# Swaps in an antibody Fv directed at a Sulfurimonas DUF493 domain-containing protein

Target sequence: MDAQVKSEEKYAKLSIAYEGKKESELVCSTVDKIIAKYDIQPLTYTCNISDTKNVMVIEYQDDADRVVGDIFEEIIKTLDIPICD

Starting Fv: VH: DVQLQESGPSLVKPSQTLSLTCSVTGDPSYVKILSWIRKFPGNRLEYMGFVNIDDYSLYNPSLKSRISITRDTSKNQYYLDLNSVTTEDTATYYCANMNLVYWGQGTLVTVSA VL: DIVLTQSPATLSVTPGNSVSLSCRASQSVRSFLHWYQQKSHESPRLLIKYSSKLESGIPSRFSGSGSGTDFTLSINSVETEDFGMYFCQQDSRILLTFGGGTKLEIK

Predicted structure:
Amino acid sequence: MDAQVKSEEKYAKLSIAYEGKKESELVCSTVDKIIAKYDIQPLTYTCNISDTKNVMVIEYQDDADRVVGDIFEEIIKTLDIPICD
Amino acid sequence: DVQLQESGPSLVKPSQTLSLTCSVTGDPSYVKILSWIRKFPGNRLEYMGFVNIDDYSLYNPSLKSRISITRDTSKNQYYLDLNSVTTEDTATYYCANMNLVYWGQGTLVTVSA
Amino acid sequence: DIVLTQSPATLSVTPGNSVSLSCRASQSVRSFLHWYQQKSHESPRLLIKYSSKLESGIPSRFSGSGSGTDFTLSINSVETEDFGMYFCQQDSRILLTFGGGTKLEIK
């Protein structure tokens, strides 16, 4: 399970690559629970790379960049993912 | 400050492709994900889809393989192509940012023989 | 898809009176419901975000409430510039969807 963060002015994206049914359930439930704690809503969707490989994408476009950083950090820490740019 | 402006033909014949351009002027950092929305006669709004900064597009399933949303970052332009149009595609077409805060003026497209 | 049902379809009001507009979602959208105003020949204008948060520059006579499936936009002491169409919109799940609209008109 891997993650990548992309940030630009007024924009941030977290991409989470996962594989298999167990990881899919963990990623979906974790993202949903953490996003629900906050008053800003991302654009969230899943790209199916293969039958077993998926990427969940969470995109924010707003001036709330400090809050978005906290959201992404909480997701990454809860999923126990090392981050590489 | 940012401005969005739709352009393209106002009349398209059935079975042809509707092609529109959204031009972004001012600060492009306000538009990282570009969406297309249309308003039908009778005031029904429909979200058509988006393209993001990595050229990934996601579309309303009702439009399936008829729709393409693309961009040219060197021109700060975004494009909508809708294939095989019918009179049911007659609508005012808008481009907007992800949060639907910044909207273009809208352009009316009539599909008529 | 999440269906948003707005009622009434048309609301006639004398300026100075107060009104409430309803939006009901087919499933819970929690607080991720937004309200737009659209006047003739204009683009939609965001009024209320996240059910109850007033957008910057919008008059305080506009307010919103609700969560889950039932939402209300209230206009206290309607002014002549308030006549037009009002739409609710949800972004709780992709696809983003809009209500059918309420037309606010002079009585």

The site on this DUF493 domain-containing protein comprised strands bearing Tyr11, Leu43, Tyr45, Glu59 and Gln61, the loop around Gln41, and a helix bearing Asp32 and Ala36. Fv residues are marked VH or VL and numbered sequentially along each chain; unmarked residues are the target's. All structures and binding outcomes were computed, and none came from an assay.

## Step 1: VH I53L

The VH I53L variant showed essentially unchanged predicted binding and was not kept. In CDR-H2, VH Ile53 had packed against Lys6 and Tyr11. Leucine retained only Tyr11, suggesting that the Lys6 contact mattered little.

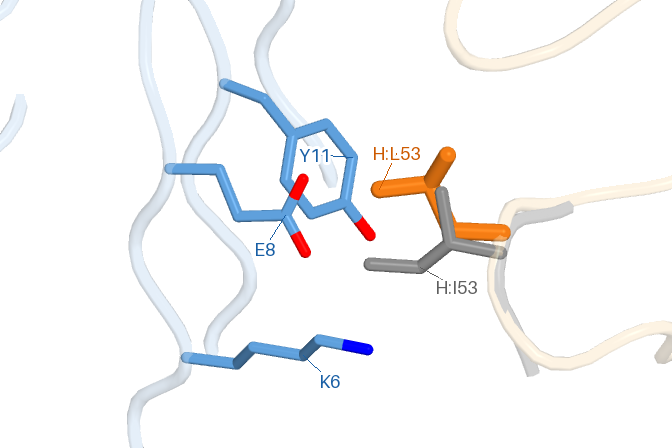
VH I53L near target Lys6, Glu8 and Tyr11, with the old side chain gray, the new one orange and target residues blue. The close-ups each come from a single predicted structure, whose polar contacts are dashed; only those that persist from model to model count as bonds in the text.

## Step 2: VH Y30L/K32V/Y56I

For VH Y30L/K32V/Y56I, the model indicated severely impaired binding and gave no reliable complex. VH Tyr30 had rested on Lys10, VH Lys32 had formed a salt bridge with Glu8, and VH Tyr56 had lain against Tyr45 and Cys47. Aliphatic replacements offered neither rings nor charge, but their effects could not be separated.

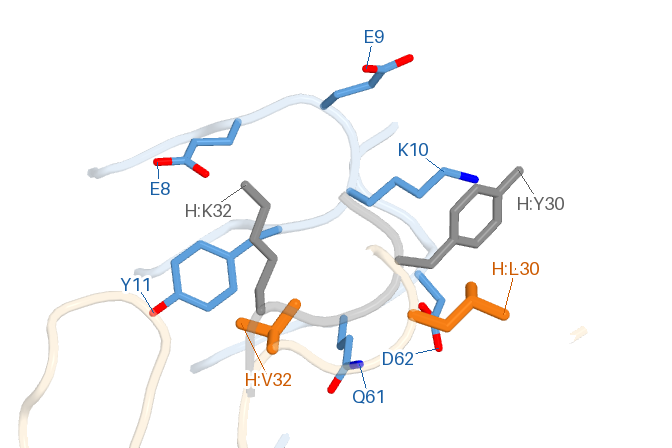
VH K32V and Y30L near target Glu8, Lys10, Tyr11 and Gln61.

## Step 3: VH I53V/D54S/N99S

The sequence containing VH I53V/D54S/N99S was predicted to bind far more loosely, with no dependable placement. VH Asp54 had paired with Lys6 and Lys13, and VH Asn99 had hydrogen-bonded to the Gln61 backbone. Lost charge, shorter reach or reduced packing at VH position 53 could each have contributed.

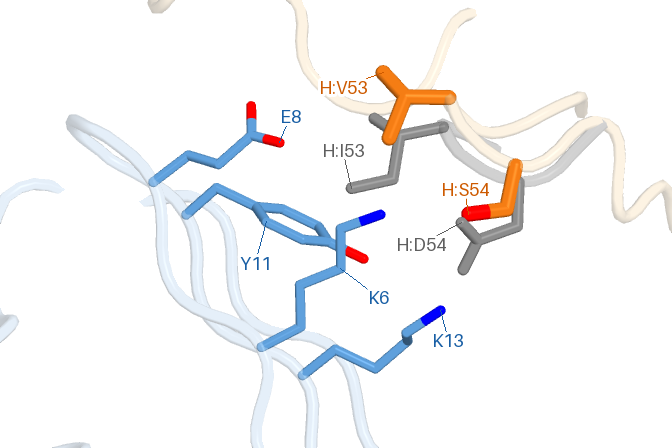
VH I53V and D54S, overlaid on the earlier pose, near target Lys6, Tyr11 and Lys13.

## Step 4: VH N97I

Against the best design so far, VH N97I ranked far lower for predicted binding, and its pose was uncertain. VH Asn97 had only grazed Gln61, so contacts did not explain the loss. Branched, nonpolar isoleucine may have distorted CDR-H3.

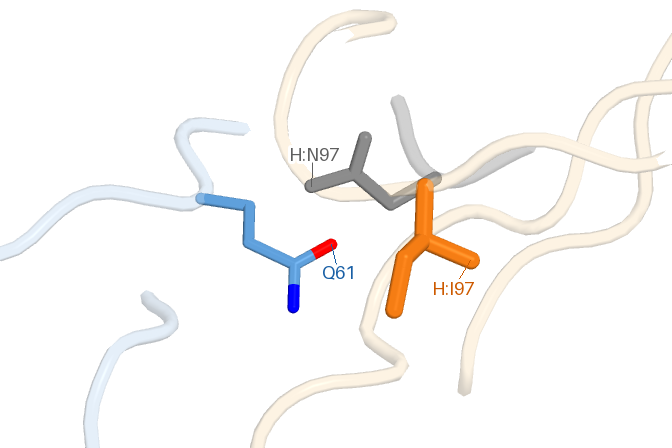
VH N97I, overlaid on the earlier pose, near target Gln61.

## Step 5: VH N52V

The VH N52V variant showed greatly reduced predicted binding and could not be placed reliably. VH Asn52 had hydrogen-bonded to Tyr45 and Glu59. Valine's side chain cannot do so, and probably left these polar groups without a partner.

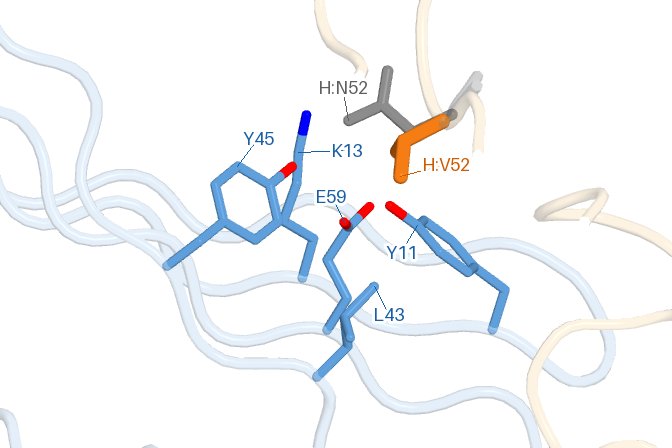
VH N52V, overlaid on the earlier pose, near target Tyr45 and Glu59.

## Step 6: VH Y56F and VL R30K/I94T

Modelled binding for VH Y56F with VL R30K/I94T was about unaltered, and the starting design stayed. VH Phe56 preserved the packing on Tyr45 and Cys47, suggesting that the hydroxyl was dispensable. VL position 30 exchanged contact with Ala36 for a salt bridge to Asp32. VL Ile94 had brushed Leu43 and Thr44, whereas threonine made no lasting contact.

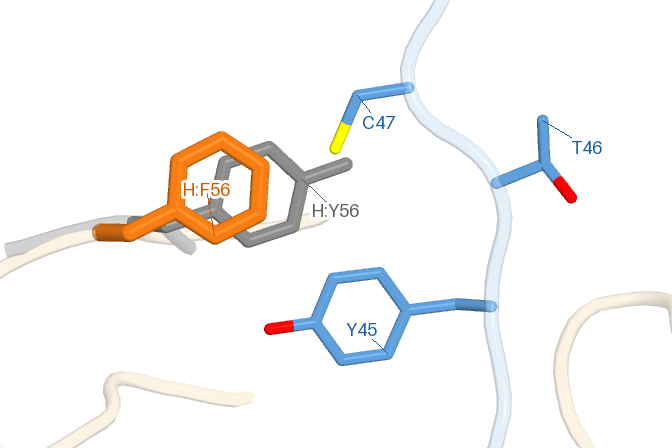
VH Y56F near target Tyr45, Thr46 and Cys47.

## Step 7: VH I33F

The sequence containing VH I33F was predicted to bind far more loosely, without a settled pose. In CDR-H1, VH Ile33 had nestled among Tyr11, Leu43 and Glu59, a space that probably suited a bulky ring poorly.

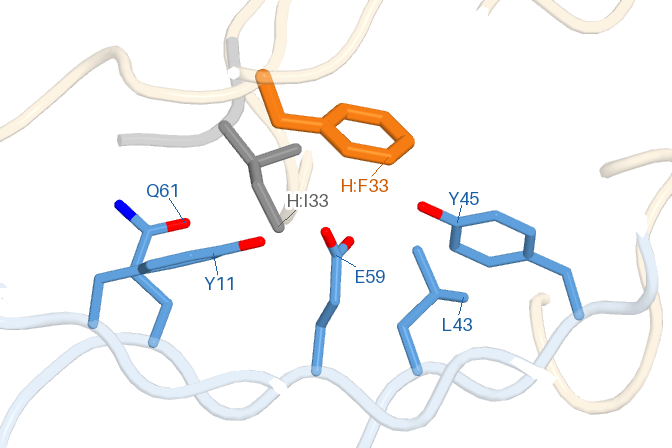
VH I33F near target Tyr11, Leu43, Glu59 and Gln61.

## Step 8: VH I53L and VL R30Y/D91R

VH I53L with VL R30Y/D91R ranked higher for predicted binding and became the best design so far. In CDR-L3, VL Arg91 kept aspartate's contacts with Gln41 and added a hydrogen bond to its backbone. VL Tyr30 packed on Ala36 as arginine had, and VH Leu53 touched Glu8 and Tyr11. VL Phe32 also reached Ile35 and Ala36, and VL His34 hydrogen-bonded to Gln41. Since VH I53L alone had been neutral, the VL swaps probably contributed, though neither was isolated.

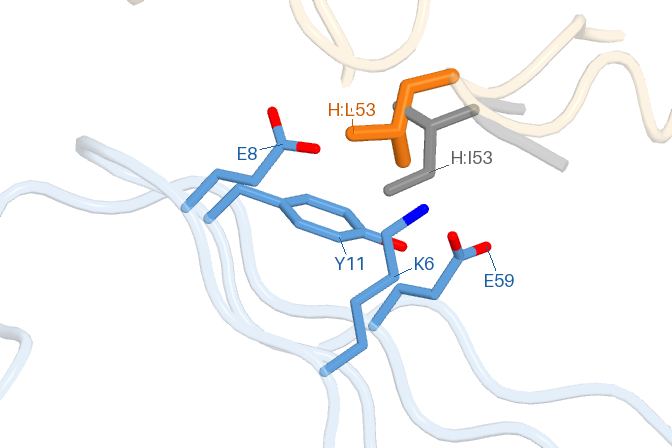
VH I53L near target Lys6, Glu8, Tyr11 and Glu59.

## Step 9: VH I33R/L53K and VL R93K

The VH I33R/L53K plus VL R93K variant showed greatly reduced predicted binding and no trustworthy pose. Both VH swaps put charges where aliphatic side chains had met Tyr11. VL Arg93 had contacted Cys28 and Thr44 and formed a salt bridge with Asp32, an arrangement lysine might not reproduce. No single cause was identifiable.

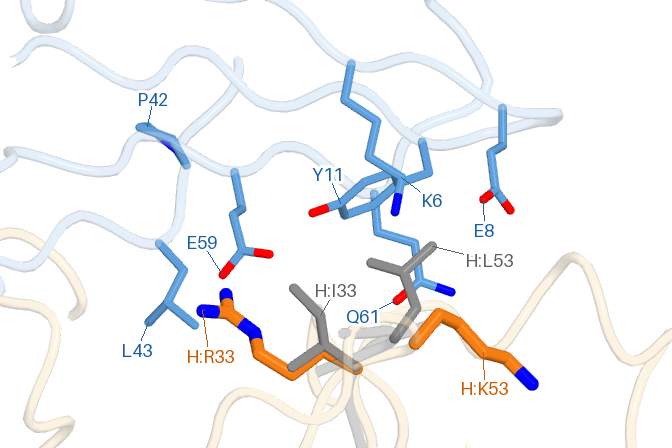
VH I33R and L53K, overlaid on the earlier pose, near target Glu8, Tyr11, Leu43 and Glu59.

## Step 10: VL I94S

For VL I94S, the model indicated improved binding, and the swap was carried forward. VL Ile94 had made no persistent contact. Afterwards, VL Ser94 and VL Arg93 both formed backbone-to-backbone hydrogen bonds with Thr44, although the VL His34 bond to Gln41 was lost. A small, unbranched side chain may have let CDR-L3 approach the strand; branched threonine had made no such bond in step 6.

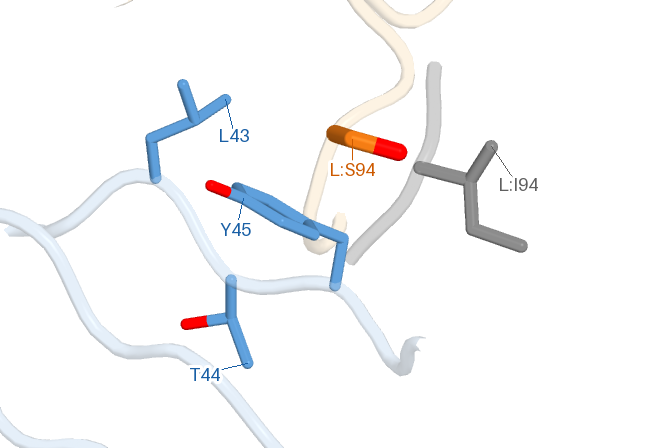
VL I94S near target Leu43, Thr44 and Tyr45.

## Step 11: VH K32R/L53R and VL Y30K

The sequence containing VH K32R/L53R and VL Y30K was predicted to bind far more loosely. VH Arg32 preserved lysine's salt bridge to Glu8, and VH Arg53 added another while still touching Tyr11. However, VL Lys30 scarcely reached Ala36, where tyrosine had packed, and VH Ile33 lost its backbone bond to Gln61. Extra charge pairing evidently did not compensate.

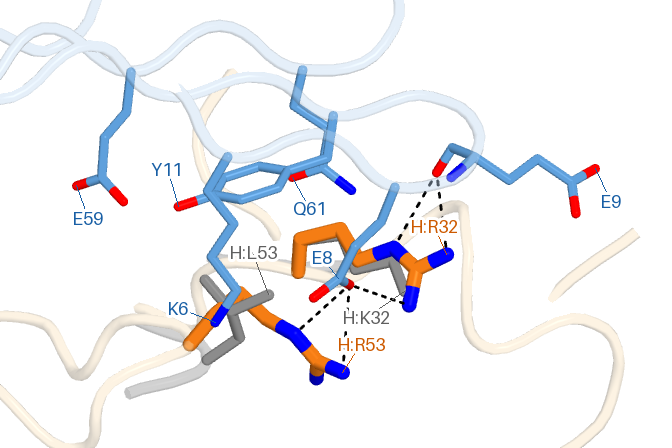
VH K32R and L53R near target Glu8, Glu9, Tyr11 and Gln61.

## Step 12: VH D55G/V101T and VL S92D

VH D55G/V101T with VL S92D ranked higher for predicted binding and became the best design so far. None of these positions held a stable target contact before or after. VL Arg91 gained packing on Gln41 while some contacts with Gln61 and Ile35 disappeared, leaving the improvement unexplained.

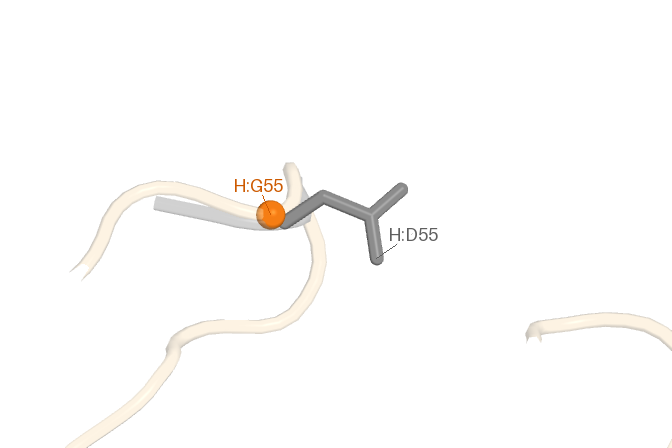
VH D55G, with no target residue close enough to be drawn.

## Step 13: VH L53I and VL R91D/S94I

The VH L53I plus VL R91D/S94I variant showed greatly reduced predicted binding, with no reliable complex. It restored three starting residues, replacing VL Arg91, which had packed on Gln41 and Leu43, and VL Ser94, which had bonded to Thr44. Because VH position 53 had earlier accepted either residue, disruption of CDR-L3 seemed the likelier cause.

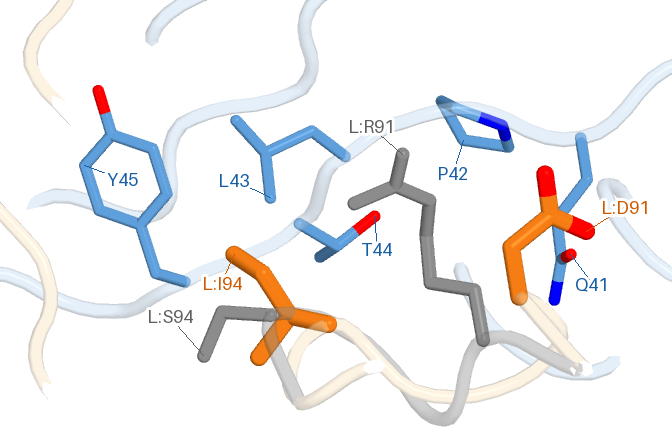
VL R91D and S94I, overlaid on the earlier pose, near target Gln41, Leu43 and Thr44.

## Step 14: VH V31H/N52Y/N99Q

For VH V31H/N52Y/N99Q, the model indicated severely impaired binding and an uncertain pose. VH Val31 had only skimmed Gln61, but both asparagines had made hydrogen bonds that longer side chains might misalign. The result agreed with step 5 without isolating VH Asn52.

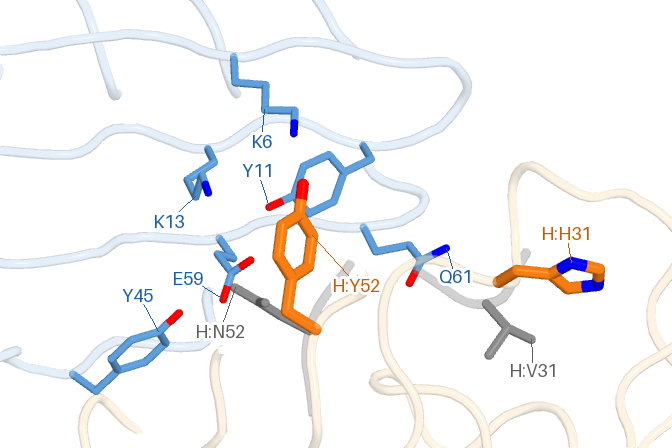
VH N52Y and V31H, overlaid on the earlier pose, near target Tyr45, Glu59 and Gln61.

## Step 15: VH Y30Q/I33F/L53F

The sequence containing VH Y30Q/I33F/L53F was predicted to bind more loosely. VH Gln30 lacked tyrosine's packing on Lys10, and VH Phe33 kept Leu43 but lost Tyr11 and Glu59, consistent with the poor fit inferred in step 7. VH Phe53 reached Lys6 and Glu8 besides Tyr11, apparently without offsetting those losses.

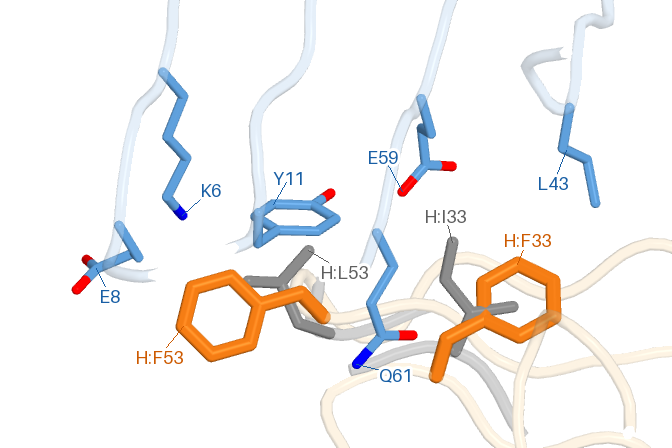
VH L53F and I33F near target Lys6, Glu8, Tyr11, Leu43 and Glu59.

## Step 16: VH Y30N/F50M and VL R91Q

Against the best design so far, VH Y30N/F50M with VL R91Q ranked lower for predicted binding. VH Asn30 hydrogen-bonded to Lys10 instead of packing on it, and VH Met50 retained phenylalanine's contacts with Leu43 and Tyr45. VL Gln91 gained a bond to the Pro42 backbone but lost Leu43, and VL Ser94 no longer bonded to Thr44. Reduced packing and that missing bond may both have mattered.

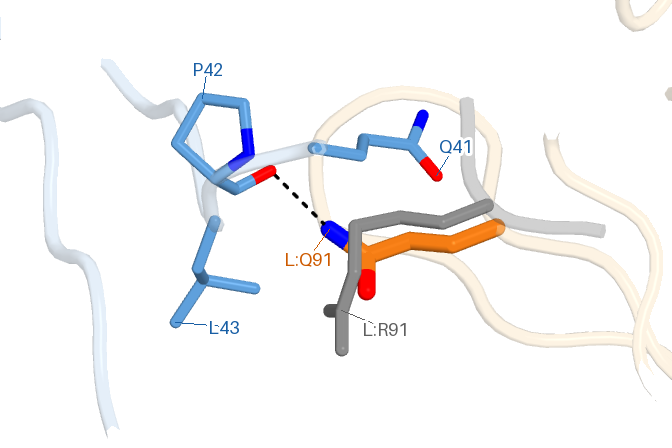
VL R91Q near target Gln41, Pro42 and Leu43.

## Final design and target preferences

The best design came from step 12 and carried VH I53L/D55G/V101T and VL R30Y/D91R/S92D/I94S. Its predicted binding far exceeded that of the start, and its interface was modelled with confidence.

Final Fv: VH: DVQLQESGPSLVKPSQTLSLTCSVTGDPSYVKILSWIRKFPGNRLEYMGFVNLDGYSLYNPSLKSRISITRDTSKNQYYLDLNSVTTEDTATYYCANMNLTYWGQGTLVTVSA VL: DIVLTQSPATLSVTPGNSVSLSCRASQSVYSFLHWYQQKSHESPRLLIKYSSKLESGIPSRFSGSGSGTDFTLSINSVETEDFGMYFCQQRDRSLLTFGGGTKLEIK

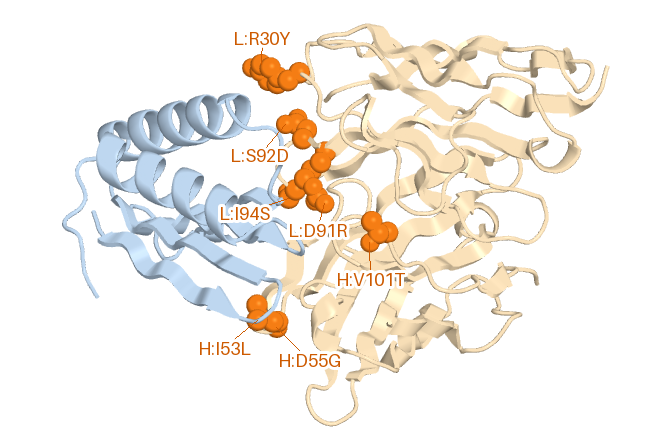
The final complex, with the target pale blue, the Fv pale orange and side chains differing from the start as orange spheres.

Single swaps gave the firmest guidance. The predictions favored aliphatic isoleucine at VH 33 against Tyr11 and Leu43, hydrogen-bonding asparagine at VH 52 facing Tyr45 and Glu59, asparagine at VH 97, and small serine at VL 94 beside Thr44. VH 53 accepted leucine or isoleucine.

With less certainty, they favored rings at VH 30, VH 56 and VL 30, VH Lys32 and VH Asp54 opposite complementary charges, VH Asn99 at the Gln61 backbone, VL Arg91 at Gln41, and VL Arg93 at Asp32. They disfavored bulk at VH 33, nonpolar replacements for VH Asn52 or VH Asn97, and combinations that added positive charge around Tyr11.